Engineer: The target is a bacterial DUF2203 domain-containing protein: MGDRQTSPPRQDSSGDGPYRCMLEGMRYFSVEEANRLVPLLTRTFERVRPWVERAQQLADELGAAPKPNDPSLASLRDERDTLLERIRGELLQLQEMGLEIKGADGLVDFRAHRGGEQVYLCWRFGDPAVSHWHALLDGFSGRRPIESPDDFAPTYLS

The starting minibinder is: SAEELFRELIILLIILFRSNRPSFRRFMKLFERYQKAAESGEDDAEDELEAILNEAIRRLARQ

Folding the sequences together gives this model.
Amino acid sequence: MGDRQTSPPRQDSSGDGPYRCMLEGMRYFSVEEANRLVPLLTRTFERVRPWVERAQQLADELGAAPKPNDPSLASLRDERDTLLERIRGELLQLQEMGLEIKGADGLVDFRAHRGGEQVYLCWRFGDPAVSHWHALLDGFSGRRPIESPDDFAPTYLS
Amino acid sequence: SAEELFRELIILLIILFRSNRPSFRRFMKLFERYQKAAESGEDDAEDELEAILNEAIRRLARQ
């Protein structure tokens, strides 16, 4: 799954979940490697965020309807579904690069090591660089500034 | 169909909720309720599935 970037996953419901095999191929980032991806992330979420906002507006409108499956609402459902497929495709590509997407509006964690401890480097849409980190269990709200980028692997543990 | 869309949306939910297991479990329980309603031939099963999809969409953003 994570070793393919050109084809969508097969769309049948008979097999294992698509993420089982990715657990063995975890990728870890240095601060420099994560920062090299910031331009791509910025462009990606510039595209994706309007899709998320529109999909949420449609979901609110459909959720307020007494019968959201009513045929008169088919055009709204079709637009929502198209947006979801676009969002899914973009986020799946980022995950295949080893990123953890924590919010579809642009909250991204990079697996890293800090002095041998597993941590996350984190980026939020609008940040010009990866400038914070947090422990695995602290989440975005517990993030701290990166004071010494060289503290974060993987320069060479090979 | 809505069911096909939900199955394709499951991948997105796994991506976004992998570190938020209570949210993922909540949506899987709701889907199980839909499946039982659909198997029983309840008239509003498709509307229930649509409501589940729309609730999941409302939770896509974290900011």

Analyst: Every structure and outcome here is computed rather than measured.

Engineer: Is I11H affinity-enhancing, affinity-reducing or neutral?

Analyst: Neutral, by prediction. I11, in the binder's first helix, only grazes target R88 and L92, and histidine makes no lasting contact, so there seems little to lose. The starting design remains the running best.

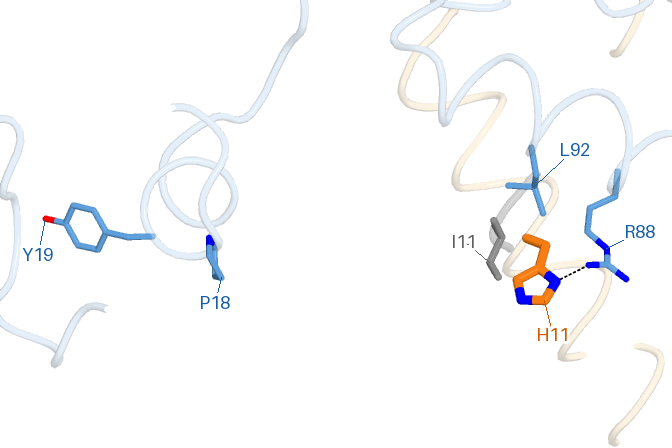
I11H near target R88 and L92, with the old side chain gray, the new one orange and target residues blue. Here and below, any dashes link polar atoms that lie close in one sampled model; the description keeps to bonds found in a majority of the models.

Engineer: Evaluate I14G+L16F: better binder, worse or equivalent?

Analyst: Equivalent, as modelled. Binder position 14 has no stable contact either way. L16 lies against target I101, G103 and A104, while phenylalanine meets L91, I101 and K102. Binder R62 loses its contact with target G103 and its hydrogen bond to D105, so gains and losses may cancel.

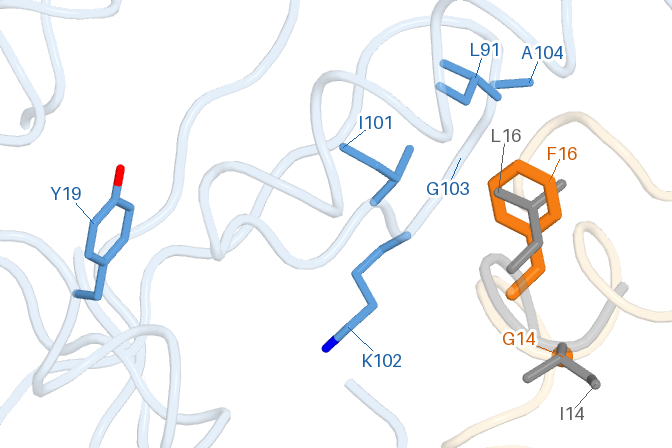
I14G+L16F with target L91, I101, K102, G103 and A104.

Engineer: How do you rate S19H+L53M for binding?

Analyst: Most likely neutral, the predictions say. Binder loop position 19 only skims the target with either residue. In the third helix, M53 rests more fully on target R80 than leucine does, but binder R62 loses the same two contacts.

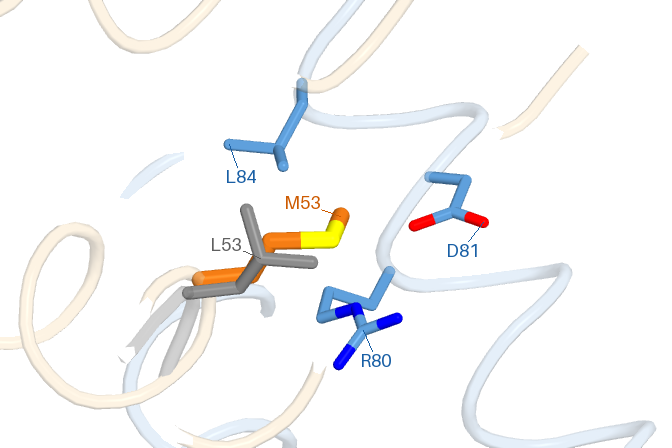
L53M beside target R80, D81 and L84.

Engineer: Tighter or looser after E50A?

Analyst: Predicted to be far looser, with no reliable pose. Binder E50 forms a salt bridge with target R80 and lies against P68, N69 and R77. Alanine has neither the charge nor the reach for this arginine-rich patch, which probably explains the loss.

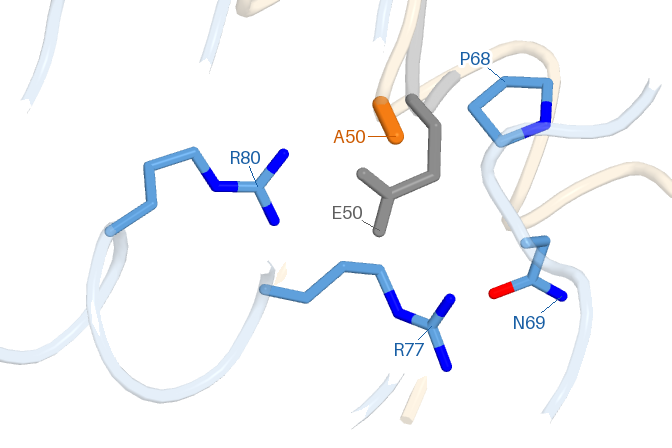
E50A, overlaid on the earlier pose, with target P68, N69, R77 and R80.

Engineer: Does L5I bind better or worse than the running best?

Analyst: Neither; computed binding is about equal. Binder L5 touches target D81 and isoleucine does not. A hydrophobic side chain against an acid probably contributes little.

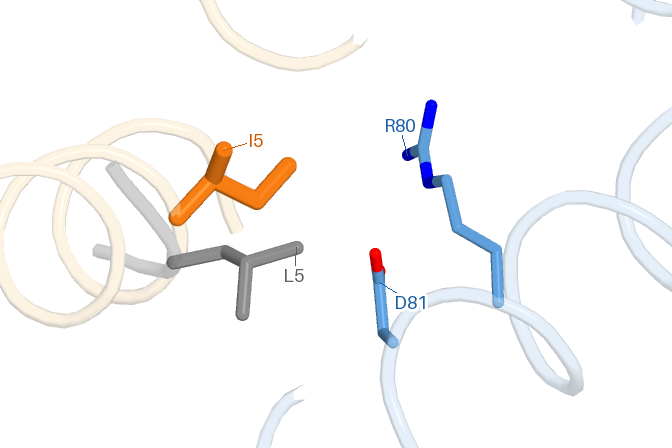
L5I near target R80 and D81.

Engineer: Pick the word for E46I+R58F: stronger or weaker?

Analyst: Much weaker in the prediction, which finds no dependable pose. Binder E46 only brushes target N69, but R58 forms a salt bridge with D60 and hydrogen-bonds to the backbone of A59. Phenylalanine can do neither, making it the likelier culprit, though the mutations come together.

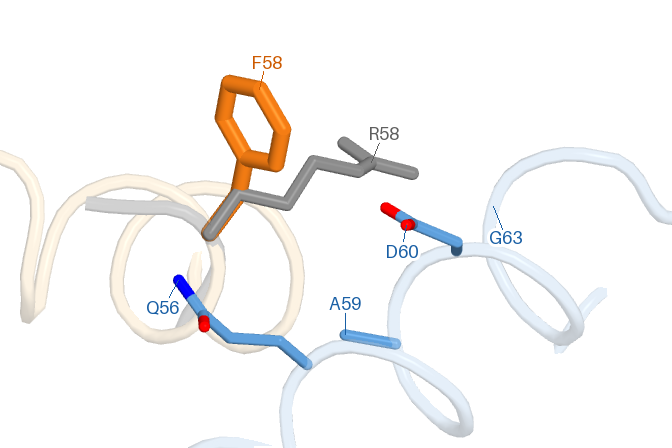
R58F with target Q56, A59, D60 and G63.

Engineer: How would you classify E46A?

Analyst: Neutral for predicted affinity. Alanine settles against target N69, and binder R18 gains a salt bridge with target E100. The acid at 46 looks dispensable, which adds to the suspicion on R58F.

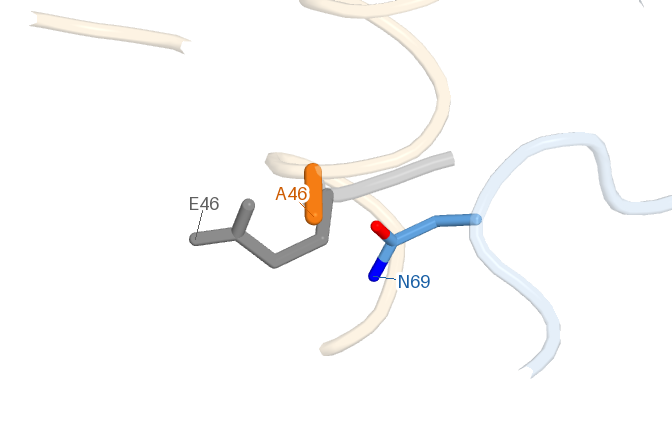
E46A beside target N69.

Engineer: Is I57M a better, worse or equivalent binder?

Analyst: Far worse, as computed, and no convincing pose emerges. Binder I57 nestles between two target helices, among A55, Q56, A59, R80 and L84. Methionine is also hydrophobic, but longer and unbranched, so shape probably matters here.

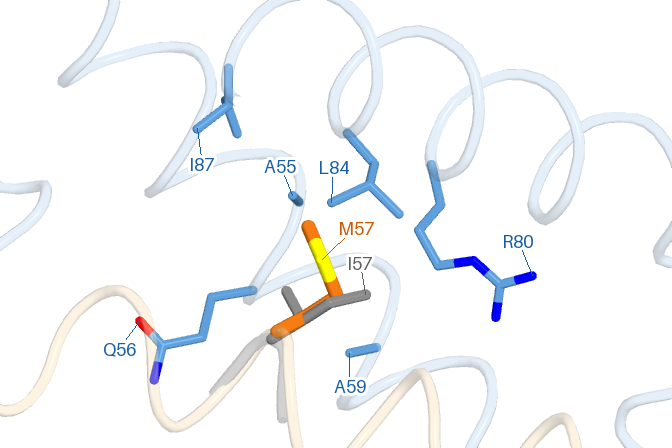
I57M among target A55, Q56, A59, R80, L84 and I87.

Engineer: Rate N54Y as a modification.

Analyst: Most likely very harmful, since the model cannot place the mutant with confidence. Binder N54 sits against target A59 and hydrogen-bonds to R80. A bulky ring plausibly crowds that space and breaks the bond.

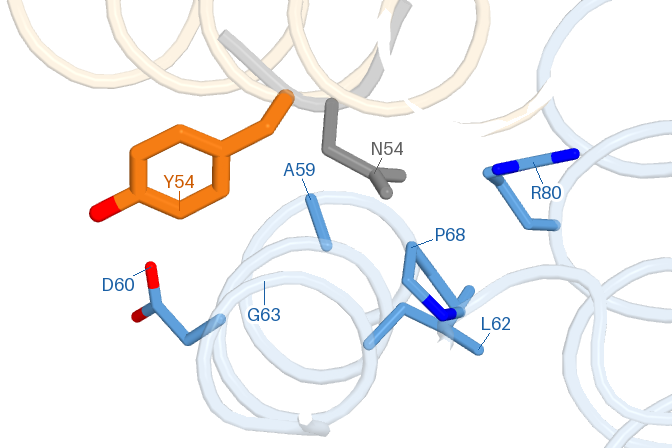
N54Y, overlaid on the earlier pose, with target A59, D60, L62 and R80.

Engineer: Does R7Y make binding tighter or looser?

Analyst: Neither, really, by prediction. Neither residue at this first-helix position holds on to the target. Binder R18 pairs with target E100 and binder N54 meets target L62, without evident benefit.

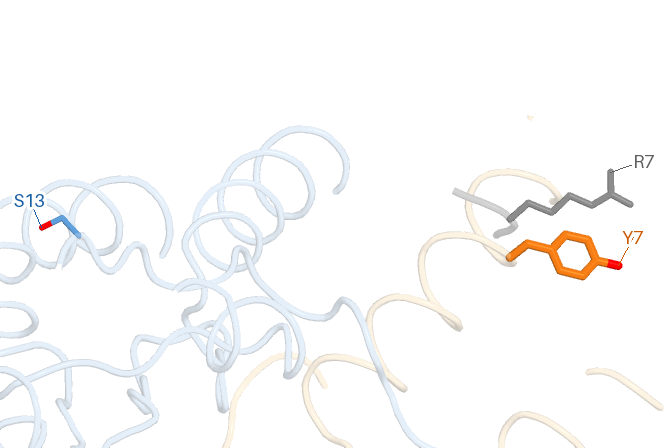
R7Y with target S13.

Engineer: Tell me whether L9D+I57N is better or worse than the running best.

Analyst: Predicted to be much worse, without a trustworthy pose. Binder L9 has no regular target contact, though aspartate there could unsettle the binder's own fold. Asparagine brings a polar amide to the largely hydrophobic site of I57. Either mutation could be responsible.

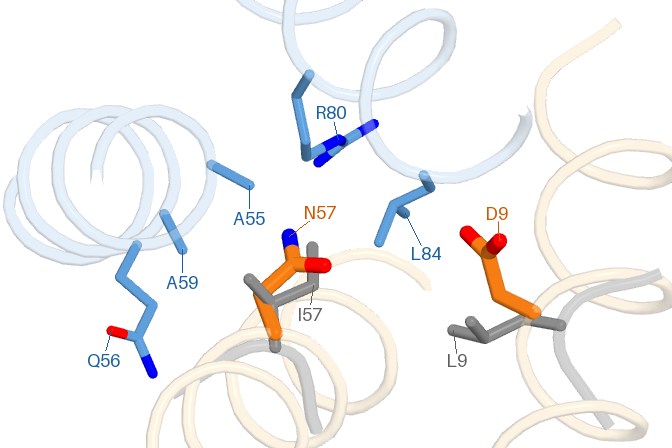
L9D+I57N, overlaid on the earlier pose, with target A55, Q56, A59, R80 and L84.

Engineer: Stronger or weaker with I57T?

Analyst: Stronger, as modelled, so it becomes the running best. Threonine keeps the contacts with target A55, A59, R80 and L84 but loses those with Q56. Binder L16 now reaches target L91, binder L60 reaches target L84, and binder D47 hydrogen-bonds to target N69. Threonine branches at the beta carbon like isoleucine, unlike methionine or asparagine, and its smaller size may let the helices seat better.

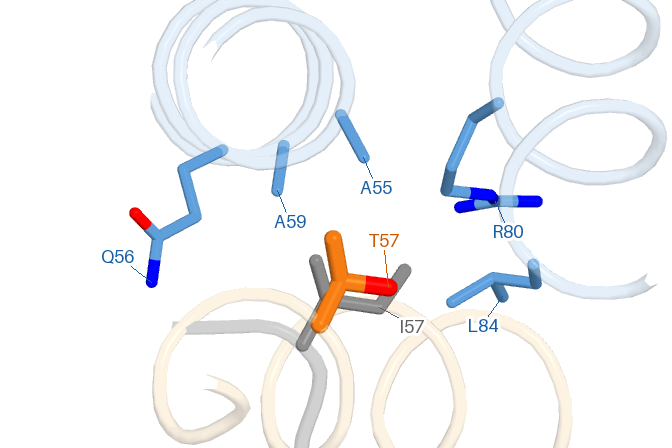
I57T among target A55, Q56, A59, R80 and L84.

Engineer: Classify E4R+L53A, added to that design.

Analyst: Affinity-enhancing in the prediction, and both mutations join I57T in the running best. Binder E4 has no steady partner, whereas arginine forms a salt bridge with target E85. Alanine at 53 gives up most of leucine's contact with target R80, and the backbone of binder T57 hydrogen-bonds to target Q56. The new charge pair is an appealing explanation, but neither mutation is tested alone.

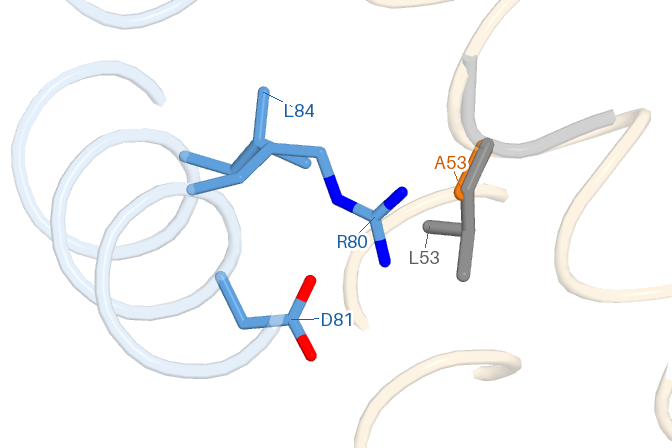
L53A beside target R80, D81 and L84.

Engineer: Evaluate I11D+L16F against the running best.

Analyst: A worse binder, by prediction, so it is dropped. Binder I11 now lies against target R88, and aspartate adds a salt bridge there. F16 keeps leucine's contacts with target L91, I101 and G103 and adds A104. However, binder L60 leaves target V52, and binder R62 loses its bond to target D105. Those losses may outweigh the gains, but the blame cannot be divided.

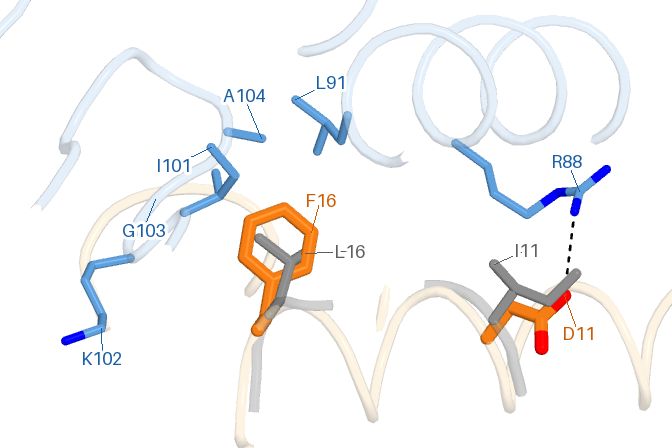
I11D+L16F with target R88, L91, I101, G103 and A104.

Engineer: What is your rating of L16F+E50D?

Analyst: Most likely very harmful to modelled binding. Binder F16 adds contacts with target K102 and A104. The shorter D50 keeps the salt bridge with target R80 but no longer touches R77. Given E50A, I suspect glutamate's length matters as well as its charge, although L16F may contribute.

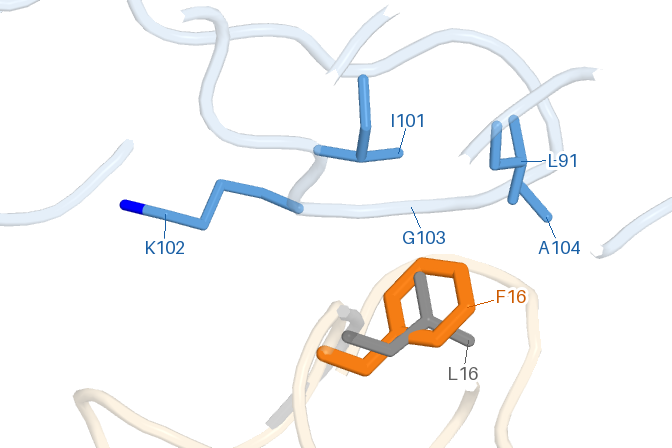
L16F with target L91, I101, K102, G103 and A104.

Engineer: Tighter or looser after R18K?

Analyst: Neither, in the prediction. Binder R18, in a loop, barely reaches target Q95, and lysine hydrogen-bonds to it. Such an exposed bond may add little, and the running best stands.

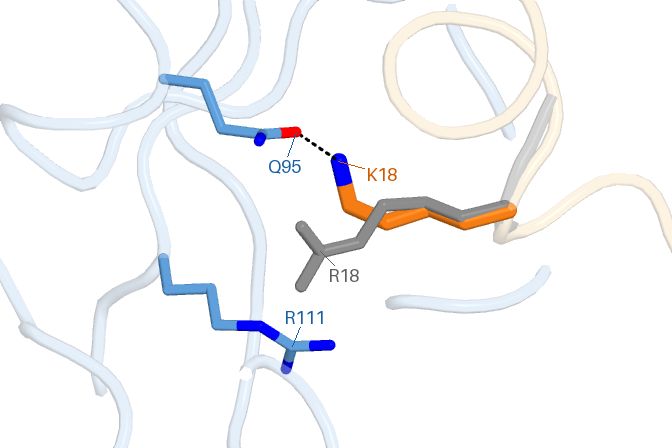
R18K near target Q95 and R111.

Engineer: Which design is best overall?

Analyst: The one carrying E4R+L53A+I57T, predicted to bind far better than the start, with a confidently modelled interface: SAERLFRELIILLIILFRSNRPSFRRFMKLFERYQKAAESGEDDAEDELEAIANEATRRLARQ

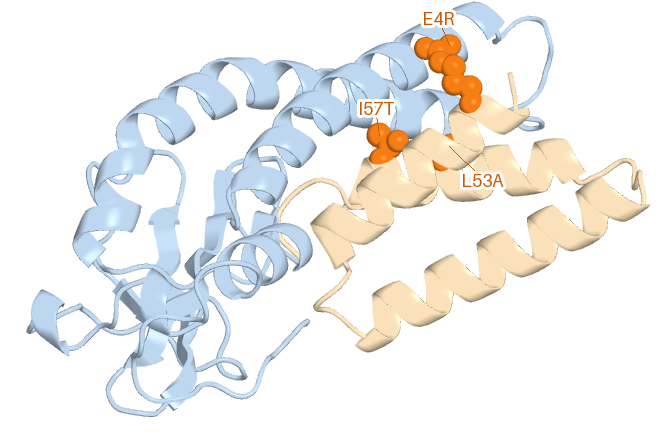
The final complex, with the target pale blue, the binder pale orange and the side chains that differ from the start as orange spheres.

Engineer: What does this target want from a binder?

Analyst: In the binder's third helix, the predictions favor glutamate at 50 against target R77 and R80, a compact hydrogen-bonding asparagine at 54, and a small, beta-branched residue at 57, with threonine best among those tried. Arginine at 58 looks worth keeping. Just beyond, binder L60 and R62 make backbone hydrogen bonds to the target's A104 and D105.

In the first helix, they favor hydrophobic L12, I15 and L16 over target L84, L91, L92 and I101, with binder E8 paired to target R88, though positions 8, 12 and 15 are never varied. Arginine at 4, facing target E85, helps in combination with alanine at 53.

Binder positions 5, 7, 18 and 46 tolerate the mutations tried alone. The predictions argue against removing or probably even shortening the acid at 50, against a large ring at 54 and against a longer side chain at 57. Phenylalanine at 16 appears in no improved mutant, despite the new contacts it makes.